# Substitutions in a minibinder against an ESAT-6-like protein

Target, an ESAT-6-like protein from Frondihabitans: MARFHAEVAEIDQTVVTLAQMAEFCETLLAQIDLIKNTVSAEWTGEAASQFAALHAEWARGAASMNEGIQVMHRAASTSSSNYSAGHDASRGVWG

Starting binder, 85 residues: DEELDELREKLAKNRKKLEEKQGVDDPEDFIELAKDILKVFKQNVKIQKELLKIIKDNPEEFSEAFEERLEEFEELVEELEEELE

Predicted structure:
Amino acid sequence: MARFHAEVAEIDQTVVTLAQMAEFCETLLAQIDLIKNTVSAEWTGEAASQFAALHAEWARGAASMNEGIQVMHRAASTSSSNYSAGHDASRGVWG
Amino acid sequence: DEELDELREKLAKNRKKLEEKQGVDDPEDFIELAKDILKVFKQNVKIQKELLKIIKDNPEEFSEAFEERLEEFEELVEELEEELE
């Protein structure tokens, strides 16, 4: 009983943090896209090539992070839902 | 330091493991995925610092308002890097 309550609270804290990280990842992607569009219009040479390579690498990392965060969010929601359903049944609230 | 591709592979493996369990049965699996995400995030912060350096070395193409956005972004990235440490 105490272990389940502690796990739910820890999961809730982690979900809040992951939501903040997911929002931050989306912000980073939007800013990177803005910079890329601004730079690529007139910018050529080795600096532009290095930027493009780093941008592509960053985009892959951001996508992987976002996918991980989404799975963590779904897993936390599933555990919370399962816990709530059991709580409701034991209290006899059916409707 | 590990390459981003290796970090992404570890993240994908632990992501799949957590997804197959249909919830959080063991917080260790959840914590492992969170650590993998933070490692990828930290590597991305390094990449962003390199991108910002390239942009700052070519300033004539950017307005003062754009520079202000880059400074805010750099501060946020540094703040998160400190929290990850």
């Amino acid at each position: 009983m105490a272990r389940f309550h502690a796990e739910v609270a820890e999961i809730d804290q982690t979900v809040v943090t992951l939501a903040q990280m997911a929002e931050f990842c989306e912000t980073l992607l939007a800013q990177i896209d803005l910079i890329k569009n601004t730079v690529s219009a007139e910018w050529t040479g080795e600096a532009a090539s290095q930027f493009a390579a780093l941008h592509a690498e960053w985009a892959r990392g951001a996508a992987s992070m976002n996918e991980g965060i989404q799975v963590m969010h779904r897993a936390a929601s599933t555990s919370s839902s399962n816990y709530s359903a059991g709580h409701d049944a034991s209290r006899g609230v059916w409707g | 330091d590990e390459e981003l591709d290796e970090l992404r592979e570890k993240l994908a493996k632990n992501r799949k493991k957590l997804e197959e369990k249909q919830g959080v049965d063991d917080p260790e699996d959840f914590i492992e995925l969170a650590k993998d995400i933070l490692k990828v995030f930290k590597q991305n912060v390094k990449i962003q610092k390199e991108l910002l350096k390239i942009i700052k070395d070519n300033p004539e193409e950017f307005s003062e308002a754009f520079e202000e956005r880059l400074e805010e972004f750099e501060e946020l990235v540094e703040e998160l890097e400190e929290e990850l440490e």

The site was largely helical, with nonpolar target residues such as F24, L28, F51, W58, M65 and M72, charged ones including E57, R60 and E67, and W43 in a loop. All three binder helices touched it. The structures were model-generated, and every effect on binding was predicted from them rather than measured.

Each design was built on and compared with the incumbent, the best design up to that point. Substitutions always refer to the binder.

## Design 1: R8M and P27F

In helix 1, R8 hydrogen-bonded to target R60 and S64, with its positive charge close to that of R60. P27, in helix 2, grazed target E7.

Predicted binding was improved, and this became the incumbent. M8 still lay against R60 and S64, F27 packed against target E7 and I11, and binder D5 gained a salt bridge to R60. Relief of charge repulsion and added nonpolar contact may both have helped.

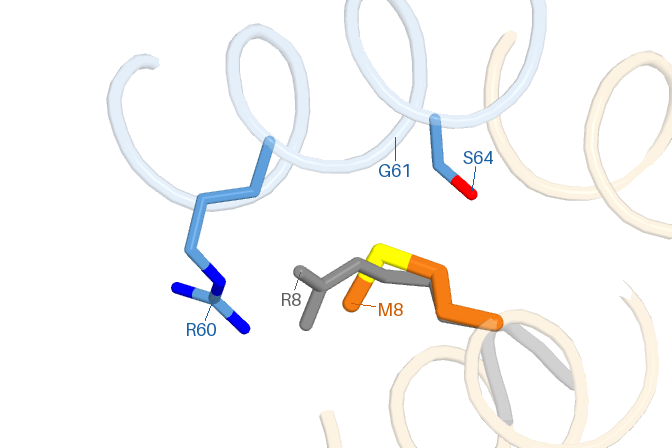
R8M beside target R60, G61 and S64, with the old side chain gray, the new one orange and target residues blue. Throughout, dashed lines are the polar contacts of just the one model drawn; the text counts only contacts that most of the models share.

## Design 2: F30V and F66I

F30, in helix 2, touched target I11, T14 and M72, while F66, in helix 3, touched target L28 and I32.

The modelled interaction got weaker. V30 lost T14, and I66 met target I35 instead of its former partners. The smaller side chains probably covered less nonpolar surface, though either could have been responsible.

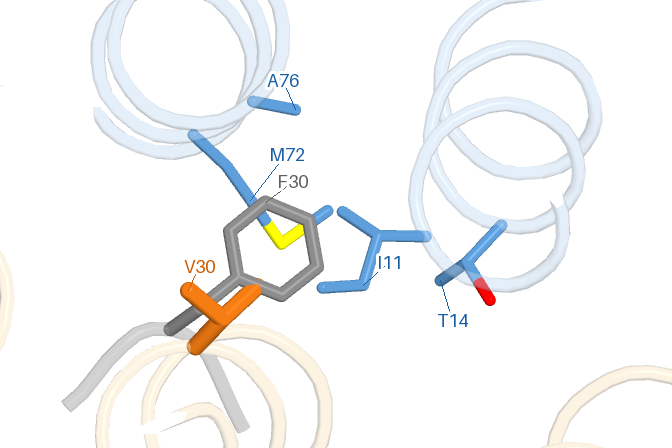
F30V with target I11, T14, M72 and A76.

## Design 3: R15I and L51I

R15, in helix 1, formed a salt bridge with target E67 and lay along G68 and V71. L51, in helix 2, rested on target F51, L54 and W58.

The pair was predicted to weaken binding greatly. Both isoleucines kept the same neighbours, but the salt bridge vanished, as did a hydrogen bond from binder N44 to the target W58 backbone. Losing the charge pair was a plausible cause, as was a poorer fit of the branched I51.

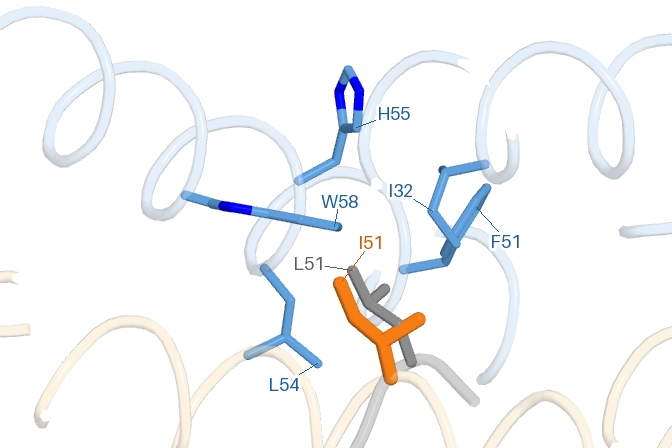
L51I with target I32, F51, L54, H55 and W58.

## Design 4: F41A

F41, in helix 2, pressed against target M21 and M65.

The alanine version was superior by the score and became the incumbent. A41 scarcely reached either methionine, but binder F73 gained contact with M21. The ring had probably crowded this spot, and removing it may have let helix 3 settle against the target.

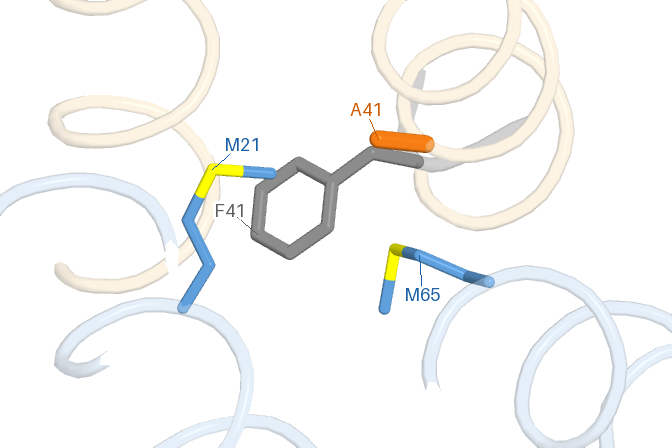
F41A with target M21 and M65.

## Design 5: A65S and R69T

Both positions were in helix 3, where A65 brushed target Q31 and R69 leaned on target L28.

Together they were predicted to strengthen binding, and both were carried forward. S65 made a backbone hydrogen bond with Q31. T69 also bonded to Q31 and packed against target F24, T27 and L28. Threonine, with a methyl and a hydroxyl, seemed suited to this partly polar patch, although its share of the gain was not isolated.

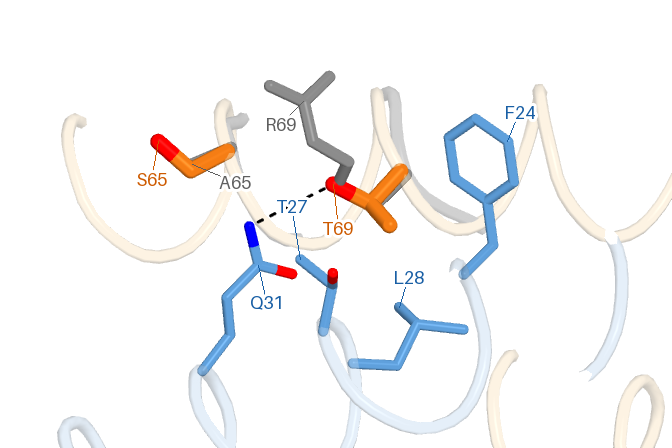
R69T and A65S with target F24, T27, L28 and Q31.

## Design 6: M8R and T69R

These substitutions restored two starting arginines. M8 had rested on target R60 and S64, and T69 on target F24, T27 and L28, with a hydrogen bond to Q31.

Predicted binding was reduced. R8 regained its hydrogen bonds but again put like charges together, and binder D5 lost its salt bridge to R60. R69 bonded to Q31 but missed T27. Repulsion, looser packing or both could explain the decline.

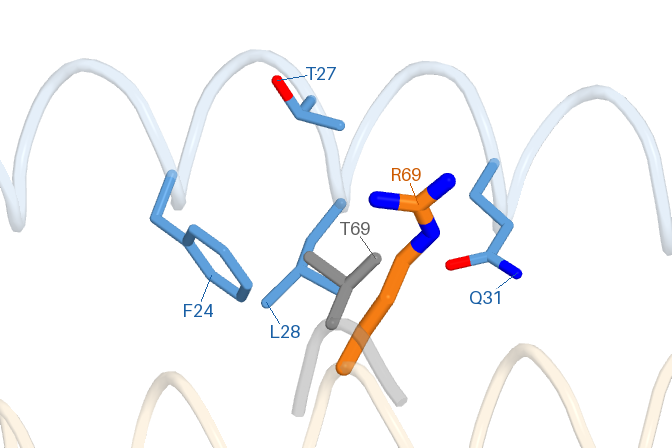
T69R with target F24, T27, L28 and Q31.

## Design 7: F73L and E79R

In helix 3, F73 spanned target M21, F24, L28 and M65, whereas E79 only skimmed target Q13 and T17.

The modelled interaction got much weaker. L73 retained just M21 and L28, and R79 hydrogen-bonded to target Q20. Leucine probably underfilled the hydrophobic patch, though the charge reversal could also have contributed.

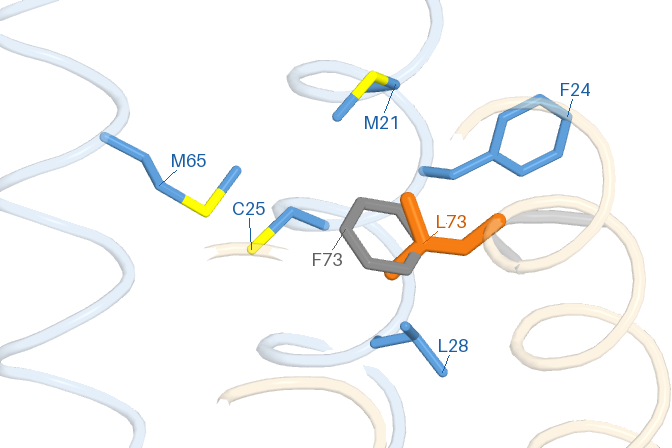
F73L with target M21, F24, C25, L28 and M65.

## Design 8: M8L and L51N

M8 lay against target R60 and S64, and L51 against target F51, L54 and W58.

By the score, this design was far inferior. L8 traded S64 for target G61, while N51 and binder F66 both lost W58. A polar amide among hydrophobic side chains was the likelier problem, since it gives up water without gaining good partners, but L8 was not tested separately.

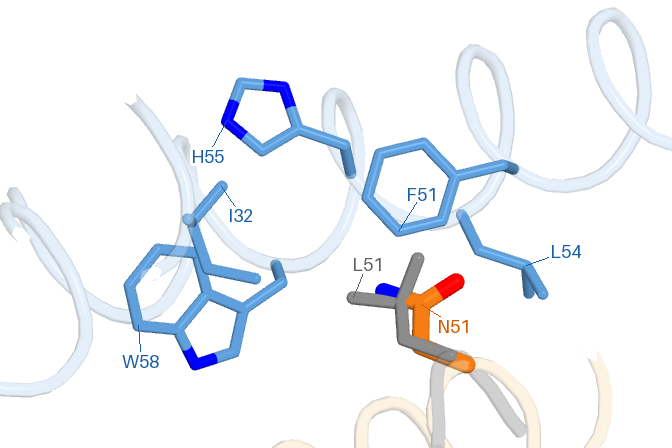
L51N with target I32, F51, L54, H55 and W58.

## Design 9: V24Y and F62W

V24, in a loop, touched target I11, A75 and S79, with a backbone hydrogen bond to S79. F62, in helix 3, covered target L34, I35 and T38.

Predicted binding was essentially unchanged, so the incumbent stayed. Y24 only packed on S79, W62 lost L34, and binder F30 shifted from target T14 and V15 toward A75 and A76. That new packing may have offset the losses.

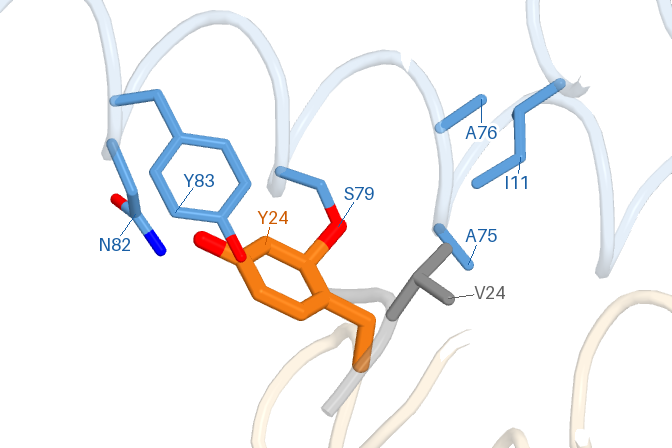
V24Y with target I11, A75, A76, S79, N82 and Y83.

## Design 10: M8D and E83V

M8 contacted target R60 and S64. E83, late in helix 3, hydrogen-bonded to target Q13 and T17.

This combination was predicted to weaken binding. D8 bonded to S64 but left R60, forming no salt bridge despite its opposite charge. V83 touched Q13 but had no side-chain group for hydrogen bonding. Either loss may have outweighed the packing gained elsewhere.

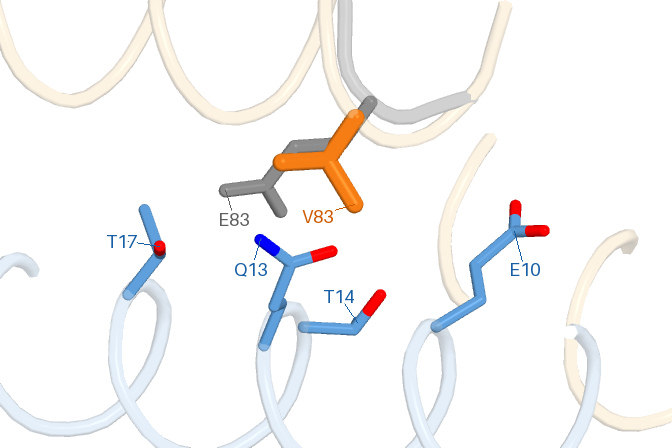
E83V with target E10, Q13, T14 and T17.

## Design 11: L33I and T69L

L33, in helix 2, touched target M72. T69 packed against target F24, T27 and L28 and bonded to Q31.

The design was inferior by the score. Both replacements kept their packing partners, but L69 could not bond to Q31, and the backbone bond from binder S65 to Q31 also disappeared. This suggested that the polar contacts mattered, without excluding an effect of I33.

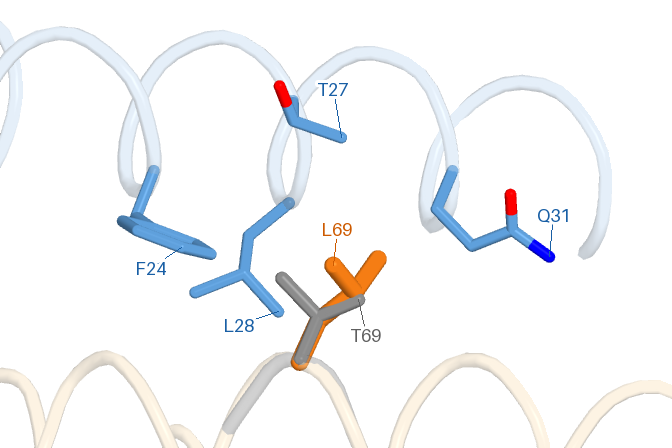
T69L with target F24, T27, L28 and Q31.

## Design 12: L11Q

L11, in helix 1, sat against target S64.

With this single substitution, the modelled interaction got weaker. Q11 hydrogen-bonded to both the side chain and backbone of S64. Those bonds apparently did not repay the lost nonpolar packing and the cost of taking an amide out of water.

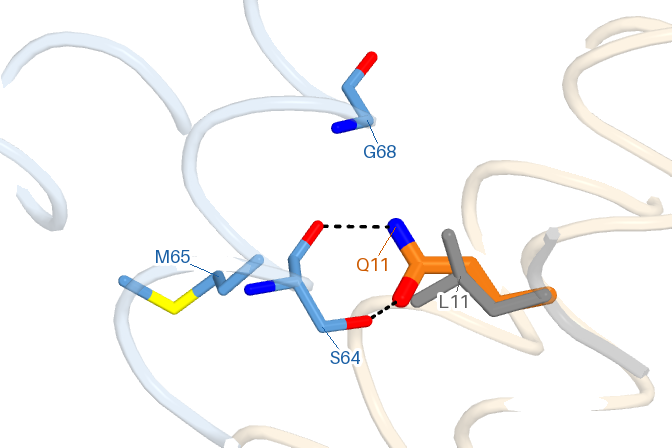
L11Q with target S64, M65 and G68.

## Design 13: L18A and V40T

Binder L18, in helix 1, covered target V71, M72 and A75. V40, in helix 2, rested on target G61.

Predicted binding fell. A18 hardly reached V71, and T40 made only marginal contact with target G61 and M65. Both substitutions removed hydrophobic surface, and nearby binder side chains did not appear to fill the gaps.

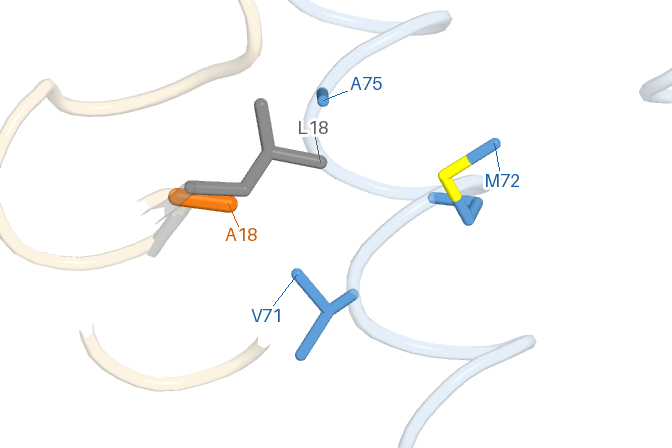
L18A with target V71, M72 and A75.

## Design 14: D1Y and A41W

The N-terminal D1 made a backbone hydrogen bond with target E57, close to its like charge. A41 had little contact with target M21 and M65.

A large reduction in binding was predicted. Y1 packed on E57 without the bond, W41 pressed against both methionines, and binder F73 lost M65. Together with design 4, this suggested that bulk at position 41 interfered with helix 3, although D1Y may have added to the damage.

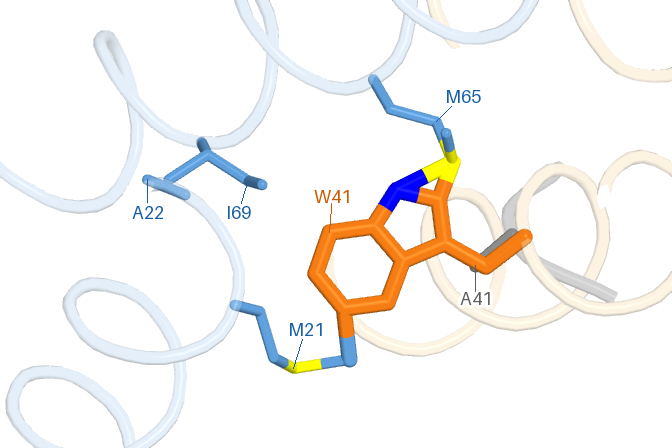
A41W with target M21, A22, M65 and I69.

## Design 15: F30Q

F30 lay across target I11, T14, V15 and M72.

The score was about level, and the incumbent was retained. Q30 touched target I11, M72 and A75, while nearby binder residues gained some contacts and lost others. The ring was apparently dispensable, though the contacts did not clearly explain why.

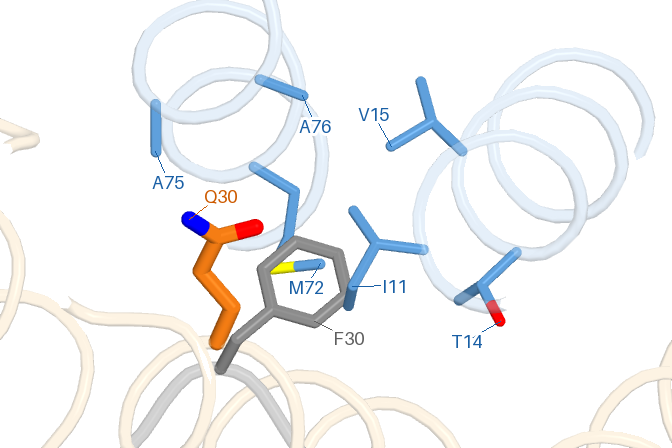
F30Q with target I11, T14, V15, M72, A75 and A76.

## Design 16: P59W and E83Q

P59, in a loop, touched target V39, and E83 bonded to target Q13 and T17.

The modelled interaction was about as strong as before, and neither substitution was kept. W59 reached target V39, W43, A47 and F51, but binder I54 lost W43, so the added packing may partly have replaced existing contact. Q83 bonded to target T14 and T17, suggesting that a neutral polar group could serve there.

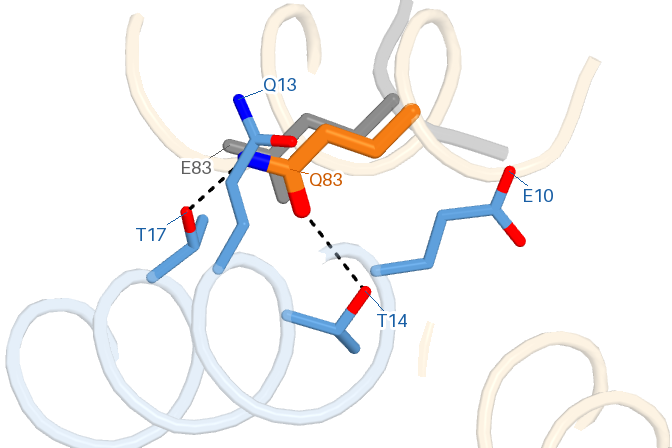
E83Q with target E10, Q13, T14 and T17.

## Design 17: F30L and E72Q

F30 contacted target I11, T14, V15 and M72. E72, in helix 3, lay against target F24.

No real change in binding was predicted, so the incumbent stood. L30 kept I11 and M72, and Q72 kept F24. Position 30 again appeared tolerant, hinting that F66I or the particular shape of valine had caused the decline in design 2.

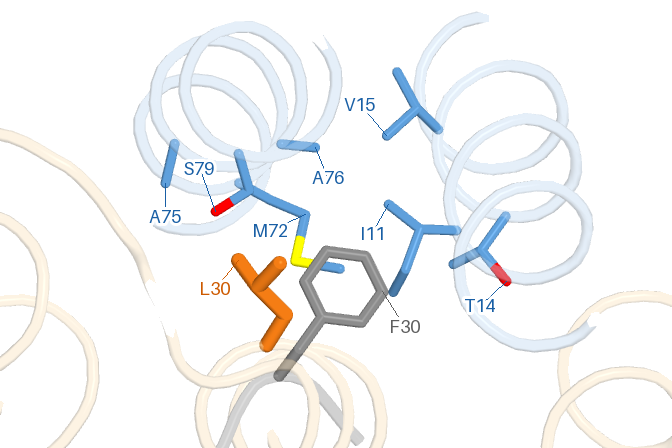
F30L with target I11, T14, V15, M72, A75, A76 and S79.

## Design 18: E19M and L80V

E19, in helix 1, touched target V71. L80, in helix 3, packed against target T17, L18 and M21.

Predicted binding was reduced. Both new residues kept the same partners, but binder F27 lost target E10 and binder S65 lost its backbone bond to target Q31. Valine, shorter and less favorable in helices, may have shifted helix 3, but the contacts gave no clear cause.

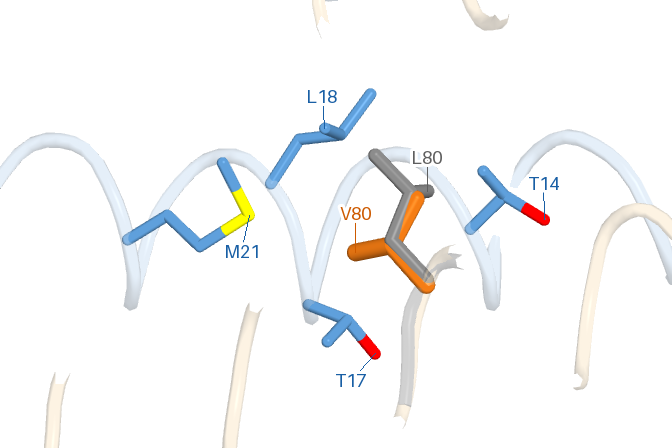
L80V with target T14, T17, L18 and M21.

## The final design and what the target favored

Design 5 was the best overall, carrying R8M, P27F, F41A, A65S and R69T. Its predicted binding was far better than that of the starting binder, and its interface was modelled with confidence.

Final sequence: DEELDELMEKLAKNRKKLEEKQGVDDFEDFIELAKDILKVAKQNVKIQKELLKIIKDNPEEFSESFEETLEEFEELVEELEEELE

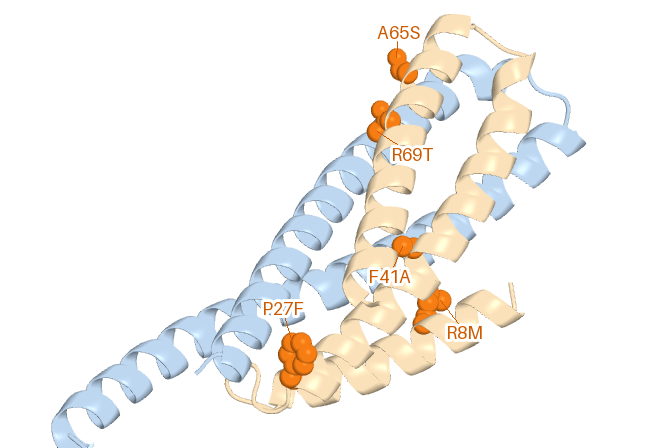
The final complex, with the target pale blue, the binder pale orange and the side chains that differ from the start as orange spheres.

The predictions favored a hydrophobic interface carried by binder L51 against target F51, L54 and W58, binder F73 against target M21, F24, L28 and M65, and binder L18 against target V71, M72 and A75. Binder F27 and F66 extended this packing. Among polar contacts, they favored binder R15 opposite target E67, small hydroxyl-bearing residues at 65 and 69 near target Q31, and a hydrogen-bonding side chain at 83. Methionine at 8 seemed to suit target R60, leaving binder D5 to pair with it. These preferences came from paired substitutions and remained inferences.

Single substitutions gave the clearest evidence: alanine was favored over phenylalanine at binder position 41 and leucine over glutamine at 11, while position 30 tolerated glutamine. Overall, the predictions argued against a large ring at 41, a positive charge beside target R60, polar side chains at 11 or 51, and smaller ones at 18 or 73.